Designing a minibinder against a plasmid stabilization protein

The target is a plasmid stabilization protein from Burkholderiales: MITVREFAYSARFAADLKSAPADVQSAVKEALRKLQTNPLAKSLRLHPLKGMPKPAIWKIDVFANKSWQISFEIVGDRAELKRLGTHKSIDRDPR

The starting binder has 92 residues: NEAKEELRNLIEEYLKGDKKAKRKALRLIKKFYKKHPEEFEEVISSVRKKNAKLQKEIEKNPEIRKNPEYQEKFELLSELLTSVDFIIIDGQ

The two are predicted to dock like this:
């Protein structure tokens, strides 16, 4: 069970966010709210990436159609946000 | 001080929960951040602590979970704080 009480925004995540379309930025707000308030929400599809070096890296979907995703690490109850991007972009470089 | 009380009032307006109140409050909160960044940080830090405490109470206390108002408040504060995070990011 993942429990998130706070977020840290890496410089790379902030850059990814600023370069994303406005509708994606709005959807990211909602996805992060859900991650904190209802991490089991079906639309998030919260899961860890397999085959990655430690620490574990986690991924959620921003839209139900999986077109945009967020990757993050967990330190205690803080989600440390790493990337925002497409499925291919995140799988290639999730940190 | 008077600036911090202004921000607290804007947050209370957001917490009313209706779409129009939320949008108006958030617009004014963004303007407040530009004008009073130190007071903004002080008040927001307190709100973050309050929300984290509320989250823990909902997790641990069945009596709190019975009253949907606590979950509703937690969701509203979490929504506000995520929007605030984006305001801060955009201003850096």
């Amino acid at each position: 069970m993942i429990t998130v009480r706070e977020f840290a925004y890496s410089a790379r995540f902030a850059a990814d966010l600023k370069s994303a379309p406005a509708d994606v930025q709005s959807a990211v707000k909602e996805a992060l709210r859900k991650l904190q308030t209802n991490p089991l929400a079906k639309s998030l599809r919260l899961h860890p990436l397999k085959g990655m070096p430690k620490p574990a890296i986690w991924k959620i979907d921003v839209f139900a159609n999986k077109s945009w995703q967020i990757s993050f690490e967990i330190v205690g109850d803080r989600a440390e946000l790493k990337r925002l991007g497409t499925h291919k972009s995140i799988d290639r470089d999730p940190r | 001080n008077e600036a911090k009380e202004e921000l607290r009032n804007l947050i209370e307006e957001y917490l009313k929960g209706d779409k129009k109140a939320k949008r108006k409050a958030l617009r004014l909160i963004k303007k407040f951040y530009k004008k009073h960044p130190e007071e903004f940080e002080e008040v927001i830090s307190s709100v973050r602590k309050k929300n984290a405490k509320l989250q823990k109470e909902i997790e641990k206390n069945p009596e709190i979970r019975k009253n949907p108002e606590y979950q509703e408040k937690f969701e509203l504060l979490s929504e506000l704080l995520t929007s605030v995070d984006f305001i801060i990011i955009d201003g850096q």

The site on the target combines a loop (T3, V4, R5), strand residues F7 and Y9, and helical residues from A14 to T37. Binder helix 3 meets the loop through Q55, K56 and E59. Binder helix 5 covers the rest, including the target's hydrophobic A14, L17, V28 and L32 and its more polar K29, R33, Q36 and T37. All structures and effects described here are computed predictions, untested by experiment.

1. What happens when the binder's A52, in helix 3, becomes isoleucine? With A52I, predicted affinity falls sharply. The alanine only grazes target R5, and the variant cannot be placed reliably on the target, so there are no new contacts to inspect. A bulky, branched side chain may simply not fit here. The starting design remains the running best.

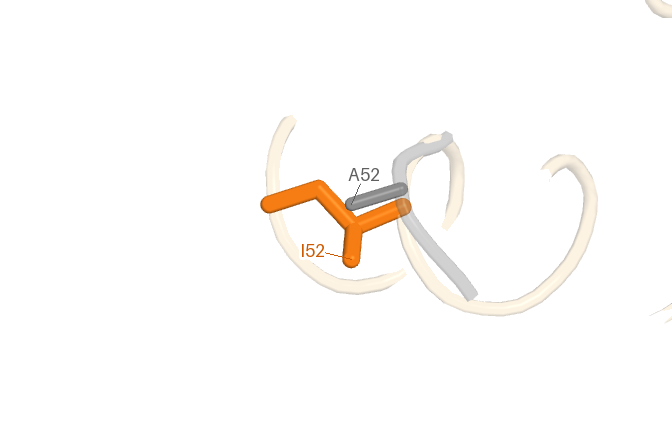
A52I laid onto the earlier design's pose, with the old side chain gray and the new one orange; target residues, blue in close-ups, are too distant to be drawn here. The close-ups each come from a single predicted structure, whose polar contacts are dashed; the description keeps to bonds found in a majority of the models.

2. How does the binder respond to E79D and I88V, which shorten two side chains in helix 5? Predicted affinity rises, and both changes are carried forward. Binder E79 rests against target R33 but also lies near the negative charge of target E30. D79 only brushes R33 and is no longer close to E30, which may relieve repulsion. Position 88 has no steady contact with the target before or after, but this round cannot assign the gain to either change alone.

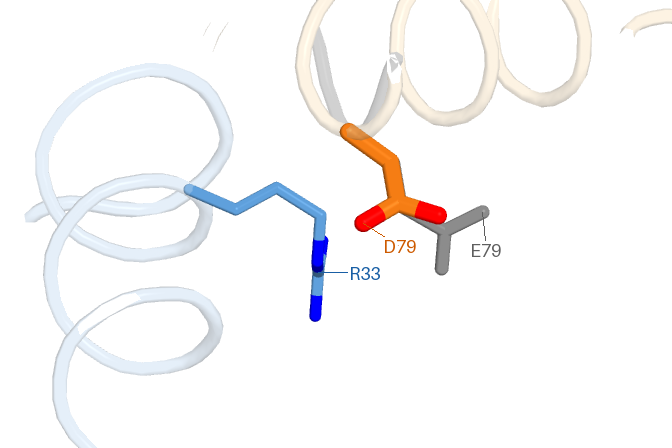
E79D with target R33.

3. Do E75D and S78A, earlier in the same helix, help or hurt? Together they are expected to hurt badly, and neither is kept. Binder D75 forms a salt bridge with target R33 and a hydrogen bond to T37, where E75 simply lies against T37. A78 settles against target Q36, to which binder T82 gains a hydrogen bond. However, binder Q55 loses its hydrogen bond to the backbone of target V4, while binder F74 and I89 lose packing with target Q36 and K18, respectively. These losses may outweigh the gains.

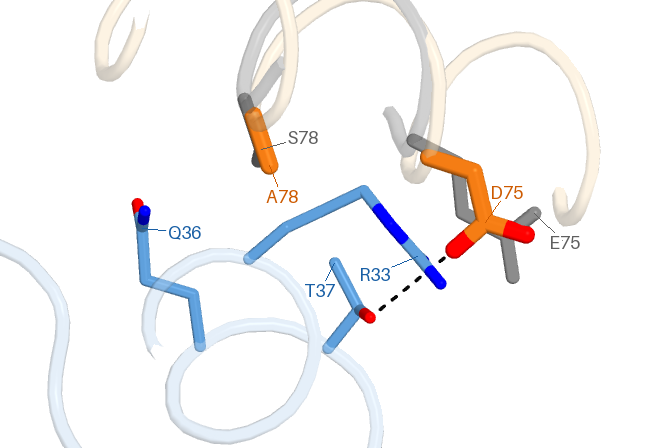
E75D and S78A with target R33, Q36 and T37.

4. Does trimming the binder's last residue, Q92A, matter? Predicted affinity stays about the same, so the running best keeps Q92. Both residues hydrogen-bond to target K18 through their backbone, which probably explains why the side chain matters little. Elsewhere, binder D79 gains packing against target R33 and binder I89 loses it against target K18.

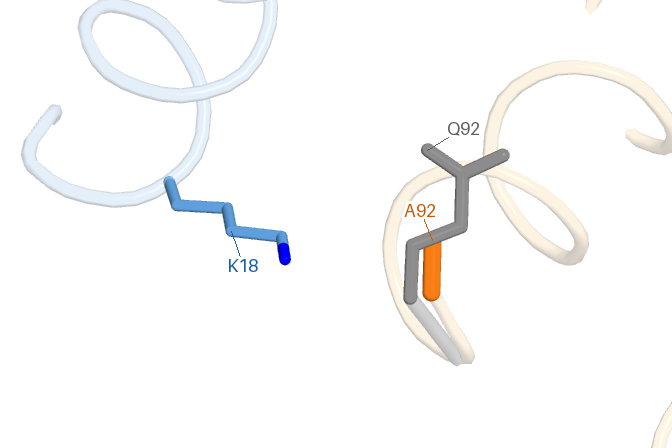
Q92A with target K18.

5. What does a proline do in helix 5? S78P is expected to reduce affinity greatly and is dropped. Binder S78 lightly touches target R33, Q36 and T37, whereas P78 presses against Q36 and T37. Binder N51 gains a hydrogen bond to Q36, but binder F74 loses contact with that residue, and binder Q55 loses its bond to target V4. Proline lacks the backbone NH that a helix uses for hydrogen bonding, so it may distort helix 5.

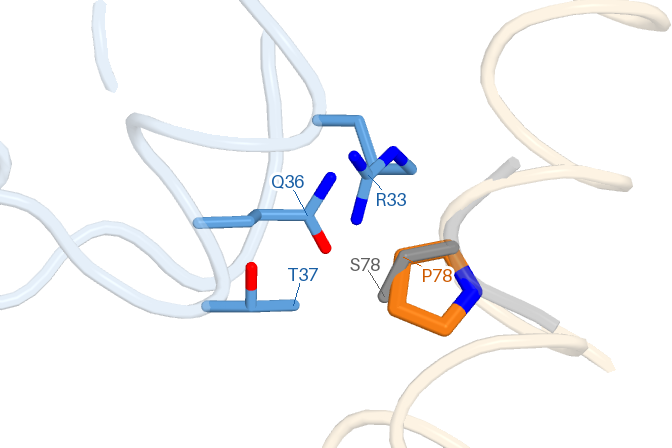
S78P with target R33, Q36 and T37.

6. What if Q55E and K56Y add a negative charge and remove a positive one near target R5? Predicted affinity falls steeply, and the pair is discarded. Binder E55 makes a salt bridge with R5 but lacks glutamine's bond to the target V4 backbone, and Y56 finds no steady partner. Although binder D79 gains a salt bridge with target R33, binder F74 and E75 lose their packing at the Q36 and T37 end of the site. Better charge matching does not seem to make up for these losses.

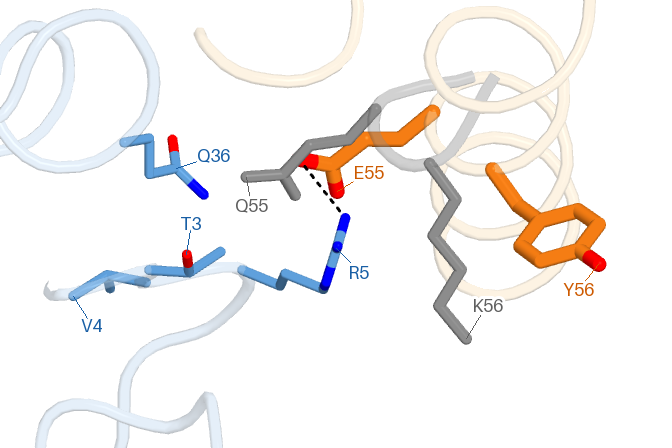
Q55E and K56Y with target T3, V4, R5 and Q36.

7. How do Q55N and K56R fare, keeping an amide and a positive charge at those positions? They are expected to hurt severely, so the running best stands. No trustworthy bound arrangement emerges to compare with the old contacts at target V4 and R5. Asparagine may be too short to reach the V4 backbone, though the arginine could also contribute.

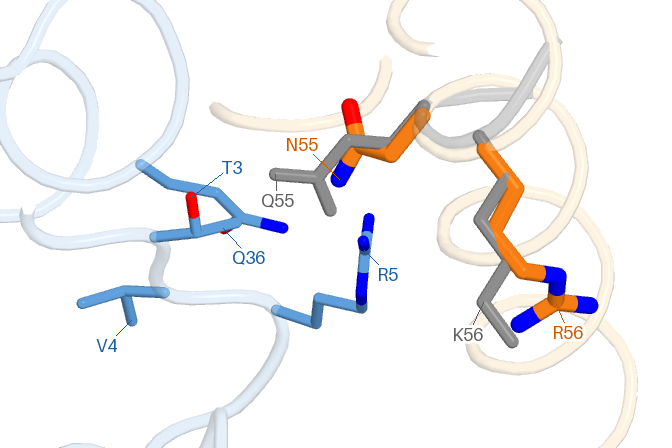
Q55N and K56R laid onto the earlier design's pose, with target T3, V4, R5 and Q36.

8. What comes of replacing the binder's S78 with valine? S78V is expected to enhance affinity and joins the running best. Where serine only skims target R33, Q36 and T37, valine nestles against them. Binder Q55 also gains a hydrogen bond to Q36, while binder F74 loses contact with it. Valine plausibly fills space beside the carbon-rich parts of these polar residues, without the backbone penalty of proline.

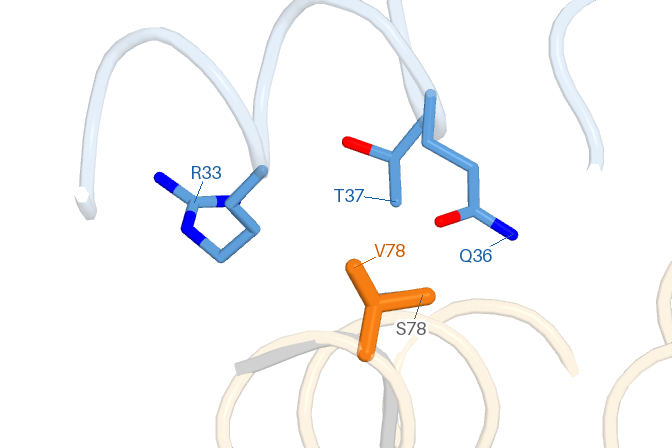
S78V with target R33, Q36 and T37.

9. What is the effect of Q55T together with F86Y? Predicted affinity falls a long way, and both are left behind. Binder T55 still touches target R5 but lacks the hydrogen bonds to V4 and Q36. Binder Y86 bonds to the backbone of target Q25 and K29 and still lies against L17 and K29, yet gives up phenylalanine's contacts with V28 and L32. Binder I89 also loses packing against target A14, L17 and K18. The added hydroxyl may displace the ring from its hydrophobic patch, although either change could be responsible for the fall.

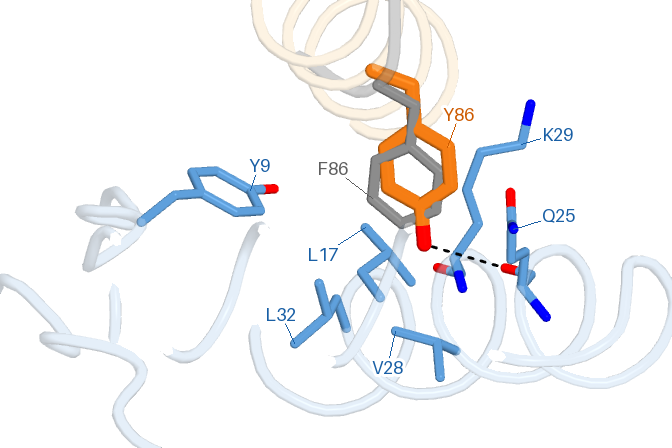
F86Y with target Y9, L17, Q25, V28, K29 and L32.

10. Does a larger aromatic side chain, F74W, make a difference? It leaves predicted affinity essentially unchanged, and F74 stays. Tryptophan leans on target T37 just as phenylalanine does, so the extra ring surface appears to find nothing more to cover.

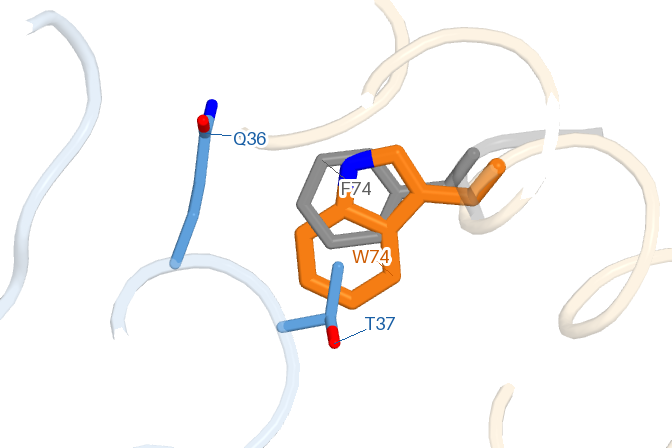
F74W with target Q36 and T37.

11. What about K56M, which removes a charge but keeps a long side chain? The change is expected neither to help nor to hurt, and K56 is retained. Lysine and methionine both lie against target R5, suggesting that this contact does not depend on the charge at binder position 56.

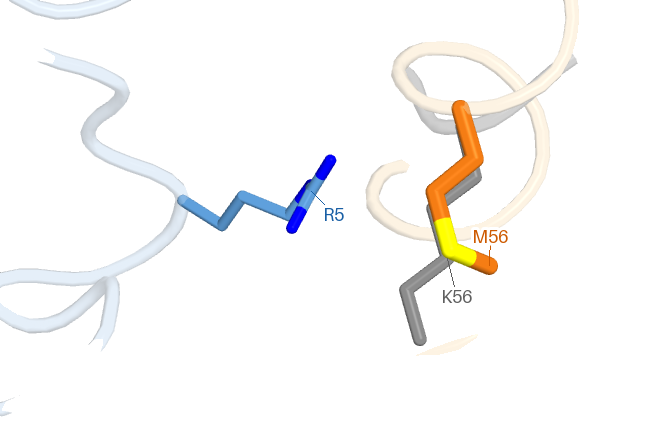
K56M with target R5.

12. Where do Q55D and T82Q take the design? Predicted affinity falls far below that of the running best, so neither is adopted. Beforehand, binder Q55 hydrogen-bonds to target V4 and Q36, and binder T82 touches target F7. The variant's position on the target is too uncertain for contacts to explain the result or separate the two changes.

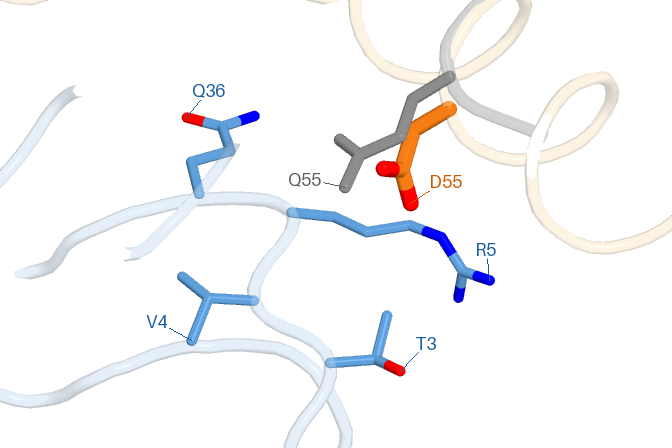
Q55D laid onto the earlier design's pose, with target T3, V4, R5 and Q36.

13. How does T82I perform on its own? Predicted affinity rises, making this the new running best. Binder T82 rests against target F7, and I82 keeps that contact while also reaching K29, L32 and R33. Isoleucine shares threonine's branched shape but is larger and nonpolar, which probably suits the target's F7, L32 and the hydrocarbon stems of K29 and R33.

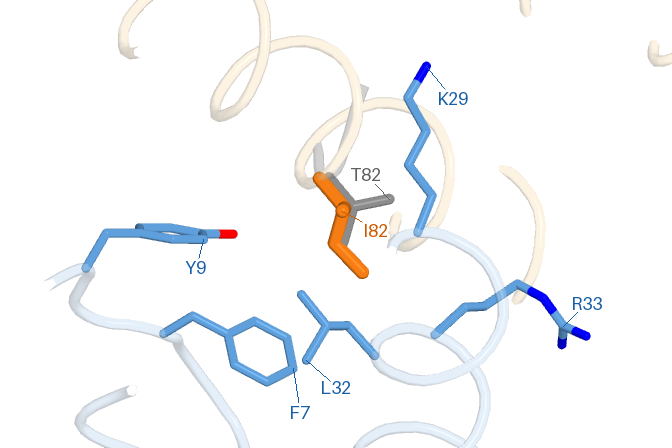
T82I with target F7, Y9, K29, L32 and R33.

14. What follows from combining Q55K with V78S? The pair is expected to reduce affinity sharply and is set aside. Binder K55 stays against target R5 without glutamine's bonds to V4 and Q36, and S78 keeps only a faint touch on Q36. Binder D79 gains packing with target R33, but binder E75 loses the salt bridge to R33 and hydrogen bond to T37 that it makes in the running best. Round 8 suggests that the return to serine accounts for some of the fall, though the shares are unknown.

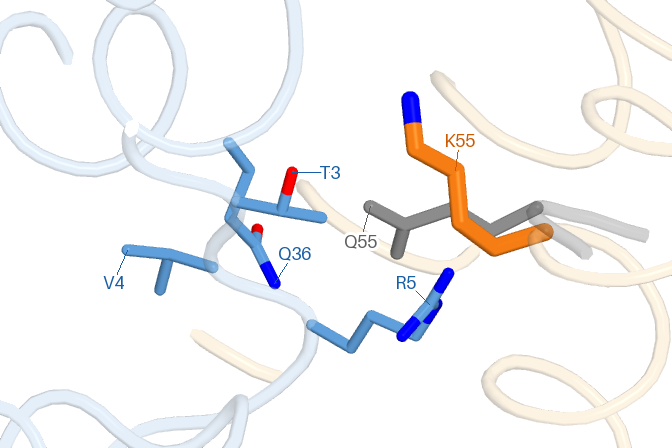
Q55K with target T3, V4, R5 and Q36.

15. What happens when F86N swaps an aromatic ring for a small amide? Predicted affinity falls, and F86 remains. The phenylalanine spans target L17, V28, K29 and L32, while asparagine reaches only K29. Lost hydrophobic contact is the likely cause, a reading that also fits the tyrosine in round 9.

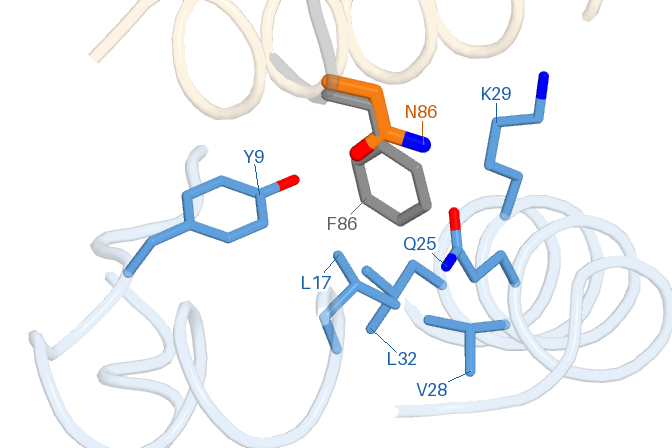
F86N with target Y9, L17, Q25, V28, K29 and L32.

16. How does the binder fare when E59W enlarges one side chain and V78G removes another? The combination is expected to hurt greatly and is not kept. Binder W59 scarcely reaches target R5, with which E59 forms a salt bridge, and G78 makes no lasting target contact. Binder Q55 loses its bonds to target V4 and Q36, and binder F74 leaves target T37. A new salt bridge from binder D79 to target R33 apparently cannot compensate, and either change or both may be to blame.

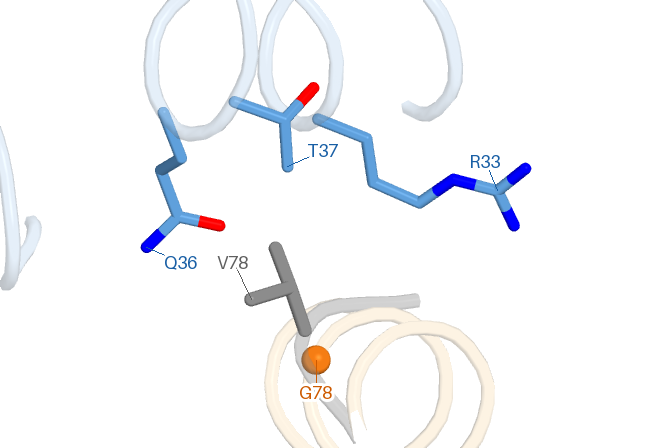
V78G with target R33, Q36 and T37.

The best design overall comes from round 13 and carries S78V, E79D, T82I and I88V. Its predicted affinity is far above that of the starting design, and its interface is modelled with confidence.

Its sequence is: NEAKEELRNLIEEYLKGDKKAKRKALRLIKKFYKKHPEEFEEVISSVRKKNAKLQKEIEKNPEIRKNPEYQEKFELLVDLLISVDFIVIDGQ

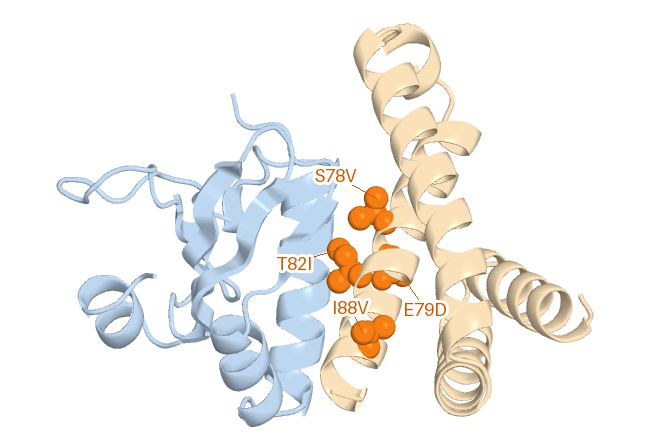
The final complex, with the target pale blue, the binder pale orange and the side chains that differ from the start as orange spheres.

Against this target, the predictions favor a nonpolar face on binder helix 5: valine at 78 against target R33, Q36 and T37, isoleucine at 82 against F7, K29, L32 and R33, and phenylalanine at 86 over L17, V28, K29 and L32. Each choice is supported by a single change. Binder I89 extends this face toward target Y9, A14, L17 and K18, and binder D85 hydrogen-bonds to Y9, though neither position is varied.

Around that face, the predictions favor the binder's Q55 for hydrogen bonds to target V4 and Q36, and its E59 and E75 for salt bridges to target R5 and R33, respectively. Every design that replaces Q55 fares far worse, but the evidence for these polar residues, as for D79 and V88, comes only from paired changes. Binder positions 56, 74 and 92 tolerate methionine, tryptophan and alanine, respectively. The predictions argue against isoleucine at 52, proline at 78 and a small polar residue at 86, and against gaining a salt bridge or hydrogen bond at the cost of nonpolar packing or the bond to the target's V4 backbone.